# Nanobody mutations against a Pseudooceanicola DUF1330 protein

The target is a DUF1330 domain-containing protein from Pseudooceanicola.

Target sequence: MSQDIIERLVETHGEDGAVPSRGDWATILDMPGNEPIFILNLLAFEPQTGQASFGQYLHGVAPAIAAAGGEQVFFGPAGLSYGTGGDTRWDAAMLMKYPSPQALANMWLDPDFIEAHQSRGDGLAKSLVLVIPAEQARI

Starting nanobody (VHH) binder, numbered sequentially: EVQLVESGGGLVQTGGSLRLSCTASGSISSFFYLGWYRQVPGTQYELVAGISSGGGTNYEDSVKGRFTISRDNAKNTLYLQMNSLKPEDTGMYYCAGISFVRLKKSWGQGTQVTVSS

Predicted starting complex, target first:
């Protein structure tokens, strides 16, 4: 089951760093299957049109997120970002909650997700995704 | 839930102009992205034009230079100025958005645009 879905995910999306690799999917699907999972997105937009392009992506993917049982915990512009380790510019953060790792993986195979996701990066100068098991998050 | 209501559709000759309006029951400044969509019969909705909270816009290639999206936060209204209309622009036009508060799309009821030759 997990091996079959991982093969489908890799065949559908590739594994070029903009999406989870085969090993990343294996790690995700090894997380507690009866527990929610959080997905934290840090986003930096291309100037001028990047935010609008990302909005178009969100509009396209919203039905797949809803079908997967995804919930927006928060989404907002970054009022300030700072830190160590080089480039600290981030324009927005979005935290999503999914009912299980399987629900997330199934969403990535939803036709609406597959179609919309092809444009996710069009408006992004950079992004970072953190995958967080809910049992290790307190919110 | 924020309600969106479209108006301004109608029948117009090729080369004519229309301005569509979309009024929200809540603040349109709460939307990350607002857009105008149109439905070609037998297909899914397609984006015509969109505008982000930061003011950036995007347009479908076939309408660039002819259509202009804008918003007036004080009047709580999104606009689509449509110039140089073509028969291919005929369709039902919908206002829709994604808010910072929730990811689920909000849709209006639509307004018909018919462009005659």
């Amino acid at each position: 089951m997990s091996q079959d879905i991982i093969e489908r995910l890799v065949e559908t999306h590739g594994e070029d760093g903009a999406v989870p690799s085969r090993g990343d999917w294996a790690t995700i699907l090894d997380m507690p299957g009866n527990e929610p999972i959080f997905i934290l997105n840090l986003l930096a937009f291309e100037p001028q049109t990047g935010q609008a392009s990302f909005g178009q992506y969100l509009h396209g993917v919203a039905p797949a997120i809803a079908a997967a049982g995804g919930e927006q915990v928060f989404f907002g512009p970054a009022g300030l970002s700072y830190g160590t380790g080089g480039d600290t510019r981030w324009d927005a953060a979005m935290l999503m909650k999914y009912p299980s790792p399987q629900a997330l993986a199934n969403m990535w195979l939803d036709p609406d997700f597959i179609e919309a996701h092809q444009s996710r990066g069009d408006g992004l100068a950079k992004s970072l995704v953190l995958v967080i098991p809910a049992e290790q998050a307190r919110i | 839930e924020v309600q969106l209501v479209e108006s301004g559709g109608g029948l117009v000759q090729t080369g004519g102009s229309l301005r569509l309006s979309c009024t929200a029951s809540g603040s349109i400044s709460s939307f990350f992205y607002l857009g105008w969509y149109r439905q070609v019969p037998g297909t899914q909705y397609e984006l015509v034009a969109g505008i982000s909270s930061g003011g950036g816009t995007n347009y479908e290639d076939s309408v660039k230079g002819r259509f202009t999206i804008s918003r007036d936060n004080a009047k709580n209204t999104l606009y689509l100025q449509m110039n140089s209309l073509k028969p291919e622009d005929t369709g039902m036009y919908y206002c829709a958005g994604i808010s910072f508060v929730r990811l689920k799309k909000s849709w209006g009821q639509g307004t018909q645009v018919t462009v005659s030759s």

Every structure and binding effect described here is computed rather than measured.

1. The binder with Leu103Glu should bind the target less avidly than the starting sequence. Leu103, in CDR3, rests against target Leu58 and Met96 while its backbone hydrogen-bonds to target Gln72. The mutant has no reliable modelled pose, but a charged carboxylate is plausibly a poor partner for two nonpolar side chains. The starting sequence remains the parent sequence, the best design so far and the base for the next round.

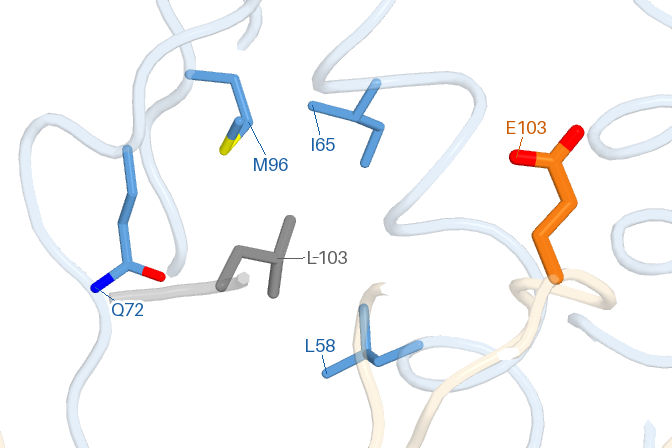
Leu103Glu laid onto the parent's pose near target Leu58, Ile65, Gln72 and Met96, with the old side chain gray, the new one orange and target residues blue. In every panel, a dashed line is a polar contact in that particular model; the description keeps to bonds found in a majority of the models.

2. For mutant Leu103Ala, predicted target binding is diminished. This variant cannot be placed with confidence either. Alanine adds no charge, so the two rounds together suggest that the position needs nonpolar bulk to reach target Leu58 and Met96. Leu103 stays.

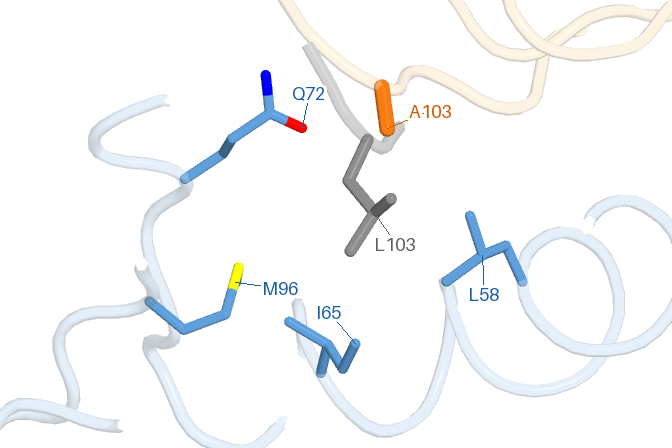
Leu103Ala laid onto the parent's pose, with target Leu58, Ile65, Gln72 and Met96.

3. Where Ile98Tyr is made, the binder's predicted affinity climbs. In CDR3, Ile98 lies against target Leu58 and His59, whereas Tyr98 covers Ala52, Gly55 and Gln56 on the target helix, and the pose shifts. Alanine and glycine leave a helix surface open, which may suit a broad aromatic ring.

Elsewhere, binder Tyr33 gains contact with target Gln51, binder Asn58 with target Thr49, and binder Leu103 with target Ala62, while binder Phe32 leaves target Phe45, Phe54 and Leu58. The benefit may therefore come from the whole rearrangement as well as the ring. Tyr98 joins the parent sequence.

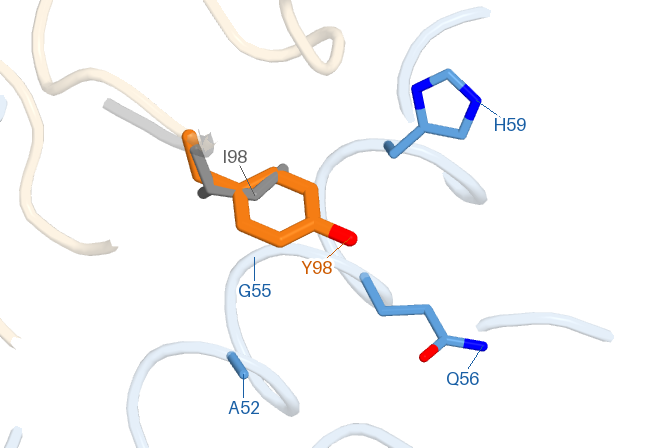
Ile98Tyr, with the earlier binder laid onto the new pose beside target Ala52, Gly55, Gln56 and His59.

4. Against the parent sequence, the variant with Ser53Gln and Asn58His loses heavily on predicted affinity. Both sites are in CDR2, where Ser53 hydrogen-bonds to target Gln51 through backbone and side chain, and Asn58 touches target Thr49. The larger replacements may crowd this edge of the interface, but the variant has no dependable pose and neither mutation is tested alone. Both are dropped.

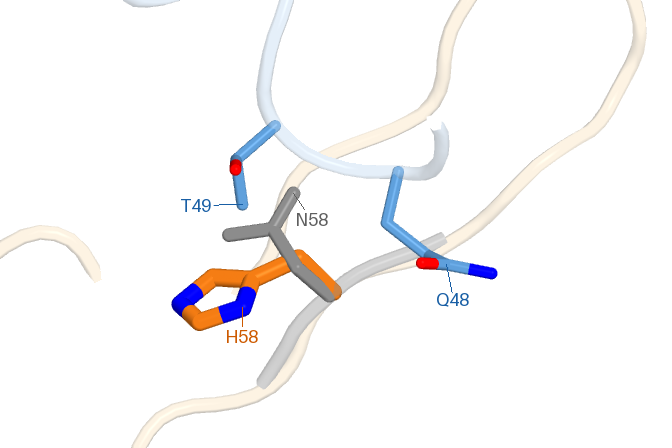
Asn58His laid onto the parent's pose, with target Gln48 and Thr49.

5. Following Tyr33Trp and Gly56Ser, modelled binding to the target is enhanced. Trp33, in CDR1, meets target Gln51 and Ala52 as the tyrosine does, and its larger ring may cover them more fully. In CDR2, Gly56 has no consistent target contact, while Ser56 grazes target Gln48. Binder Asn58 loses its contact with target Thr49. The gain cannot be assigned to either mutation alone, and both are carried forward.

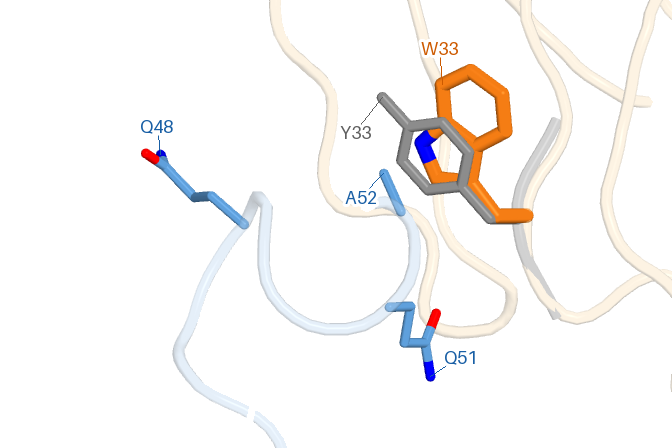
Tyr33Trp, with target Gln48, Gln51 and Ala52.

6. Taken as a pair, Ser52Asn and Ser53Asn appear to favor binding in the predictions. Both CDR2 residues face target Gln51. Ser52 only brushes it, whereas Asn52 sits against it; Asn53 keeps a hydrogen bond to it but lacks the backbone bond that Ser53 makes. Short amides can both donate and accept hydrogen bonds, which plausibly suits a glutamine partner, though their separate contributions are unknown. Both enter the parent sequence.

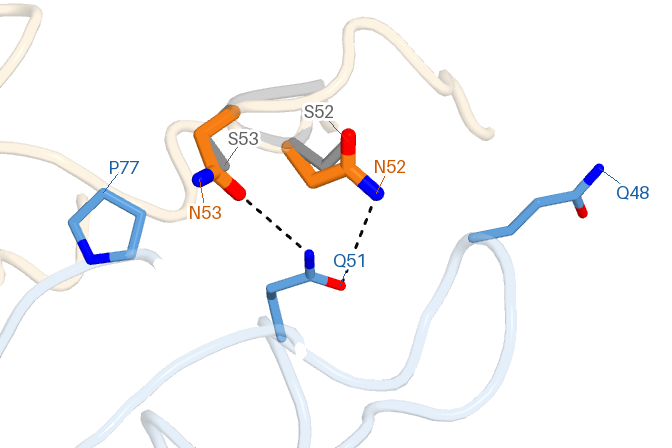
Ser52Asn and Ser53Asn, with target Gln48, Gln51 and Pro77.

7. The binder with Phe100Met should bind the target far less avidly than the parent sequence. Phe100, in CDR3, lays its ring against Phe75, Gly76 and Pro77 on a target strand, and its backbone hydrogen-bonds to target Gln72. No trustworthy pose emerges with methionine. Since methionine is also nonpolar, the likely loss is the flat, rigid aromatic face. Phe100 is retained.

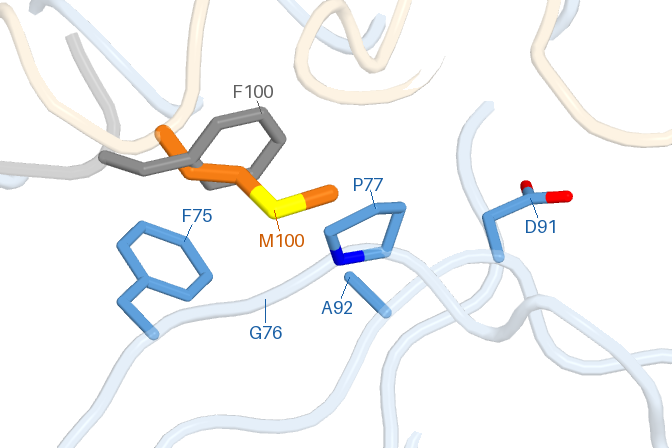
Phe100Met, with target Phe75, Gly76, Pro77, Asp91 and Ala92.

8. For mutant Tyr98Ile, computed target binding is sharply diminished. Restoring the starting residue removes the ring that covers target Ala52, Gly55 and Gln56, and the binder's placement becomes uncertain. This agrees with round 3 and suggests that the CDR1 and CDR2 mutations made since cannot substitute for the tyrosine, which stays.

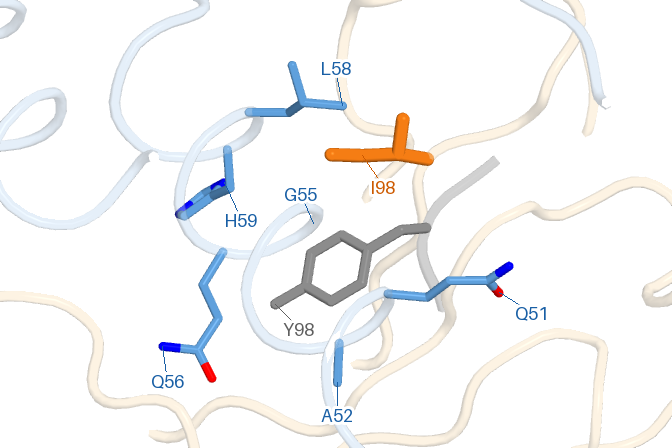
Tyr98Ile, with target Gln51, Ala52, Gly55, Gln56, Leu58 and His59.

9. Where Lys105Gln is made, predicted affinity falls steeply. Lys105, in CDR3, lies along target His59 and forms a backbone hydrogen bond with it. Gln105 still touches the histidine but lacks that bond, and binder Lys104 loses its own contact with the same residue. Lysine's length or positive charge may help seat this part of the loop against the helix. The mutation is not kept.

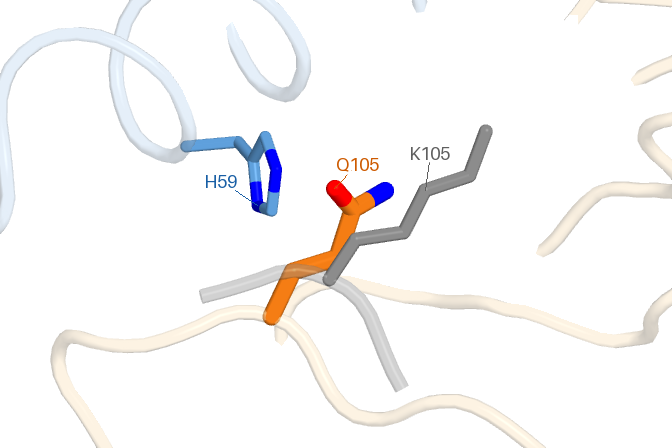
Lys105Gln, with target His59.

10. Against the parent sequence, the Tyr98Ser variant loses by a wide margin on modelled affinity. It has no credible pose to compare with the tyrosine's contacts at target Ala52, Gly55 and Gln56. Serine offers a hydroxyl and isoleucine offers nonpolar bulk, yet neither replaces tyrosine, so the ring's shape and reach probably matter most. Tyr98 remains.

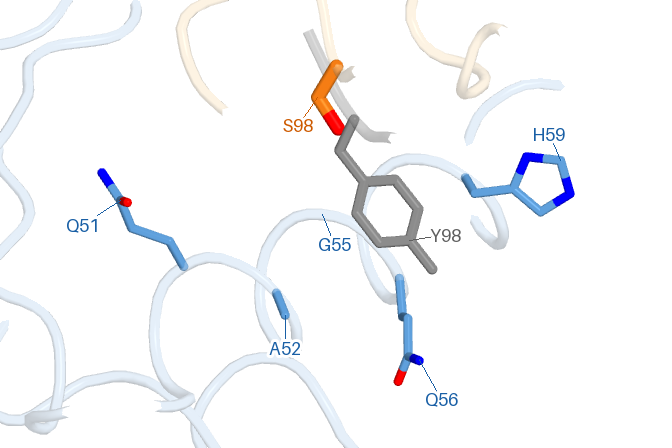
Tyr98Ser, with target Gln51, Ala52, Gly55, Gln56 and His59.

11. Following Lys104Ile, binding to the target is expected to be reduced. Lys104, in CDR3, leans on target His59 and Ala62, while Ile104 only skims them. A long, flexible chain seems to reach this helix surface better than a shorter, branched one, even though isoleucine is more hydrophobic. The parent sequence keeps Lys104.

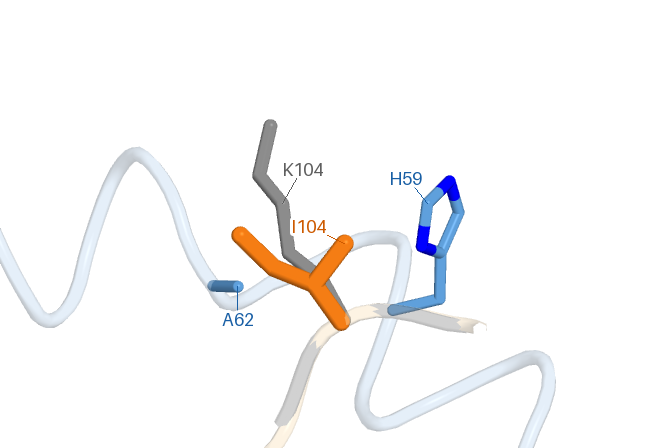
Lys104Ile, with target His59 and Ala62.

12. Taken together, Phe100Met and Lys105Gln appear to disfavor predicted binding strongly. The pair replaces both the ring against target Phe75, Gly76 and Pro77 and the lysine against target His59, and the variant cannot be positioned reliably. Each mutation is very costly alone in rounds 7 and 9, and there is no sign that one rescues the other. Neither is adopted.

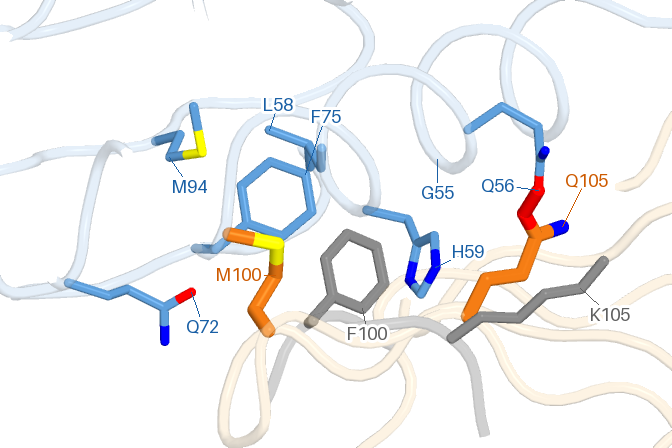
Phe100Met and Lys105Gln, with target Gly55, Gln56, Leu58, His59, Gln72, Phe75 and Met94.

13. The binder with Leu103Ala, now made on the current parent sequence, should bind less avidly than that parent. In this pose, Leu103 nestles among target Leu58, Ala62 and Ile65 and shares a backbone-to-backbone hydrogen bond with target His59. Ala103 keeps only the Leu58 contact. Binder Phe32 also comes to touch target Leu58, while binder Lys104 loses target His59. As in round 2, a methyl group seems too small for this nonpolar patch, and Leu103 stays.

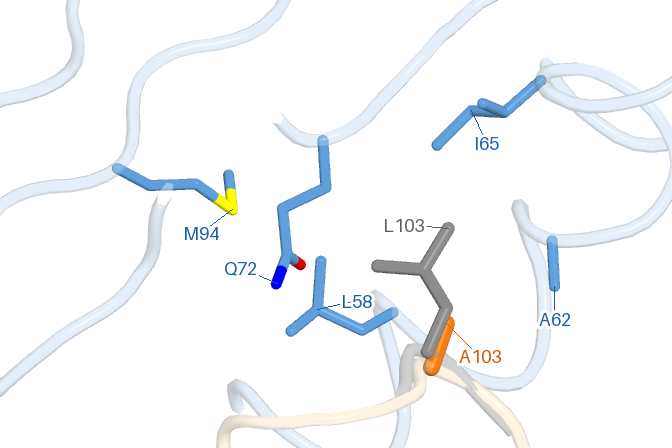
Leu103Ala, with target Leu58, Ala62, Ile65, Gln72 and Met94.

14. For mutant Lys105Tyr, predicted target binding is greatly diminished. The lysine's contact and backbone hydrogen bond with target His59 give way to a pose too uncertain to interpret. Tyrosine and glutamine both lack lysine's charge and long, flexible chain, so either feature could be what the site needs. Lys105 is retained.

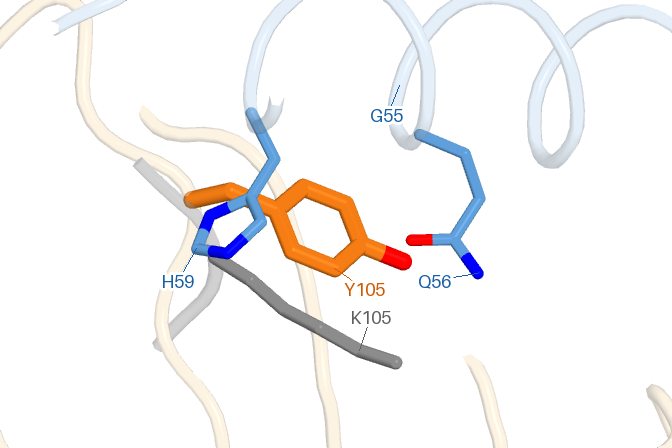
Lys105Tyr, with target Gly55, Gln56 and His59.

15. Where Asn53Ser and Lys105Gln are made together, computed affinity drops sharply. Ser53 keeps the hydrogen bond that Asn53 makes to target Gln51 and regains the backbone one. Gln105 here preserves both the contact and the backbone hydrogen bond with target His59, so the contacts do not explain the loss. Round 9 makes Lys105Gln the likelier cause, although Asn53Ser is not tested alone, and the bond lost in that round is probably not the whole explanation. Neither mutation is kept.

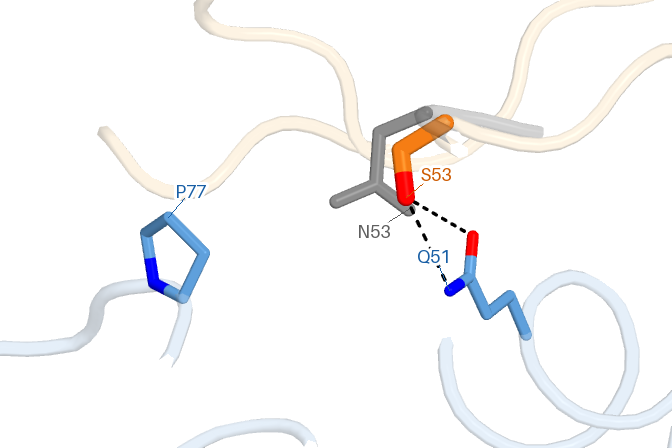
Asn53Ser, with target Gln51 and Pro77.

The best design overall is the parent sequence established in round 6, carrying Tyr33Trp, Ser52Asn, Ser53Asn, Gly56Ser and Ile98Tyr. It is predicted to bind far better than the starting nanobody, and its interface is modelled with moderate confidence.

Final sequence: EVQLVESGGGLVQTGGSLRLSCTASGSISSFFWLGWYRQVPGTQYELVAGINNGGSTNYEDSVKGRFTISRDNAKNTLYLQMNSLKPEDTGMYYCAGYSFVRLKKSWGQGTQVTVSS

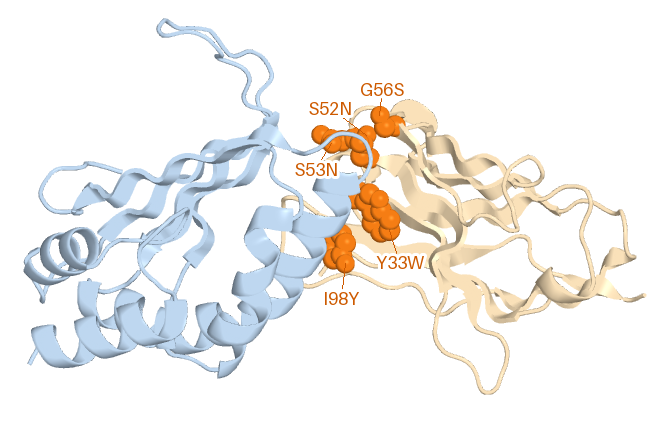
The whole final complex, with the target pale blue, the binder pale orange and side chains that differ from the start as orange spheres.

Against this target, the predictions favor a CDR3 that bridges the helical surface and the nearby strand. Binder position 98 does best with tyrosine over target Ala52, Gly55 and Gln56, and position 100 with phenylalanine against target Phe75, Gly76 and Pro77. Position 103 favors a bulky nonpolar residue, here leucine, among target Leu58, Ala62 and Ile65. Lysines are preferred at binder positions 104 and 105, beside target His59.

Around target Gln51, the favored design has aromatic Phe32 and Trp33 from CDR1 and compact polar Asn52 and Asn53 from CDR2, with binder Ser56 against target Gln48. The evidence here is less specific, because Phe32 is never varied and the other four residues arrive in pairs.

The predictions argue against replacing the binder's rings at 98 or 100 with nonaromatic side chains, shrinking Leu103 or making it acidic, exchanging Lys104 or Lys105 for the uncharged residues tried, and combining Gln53 with His58.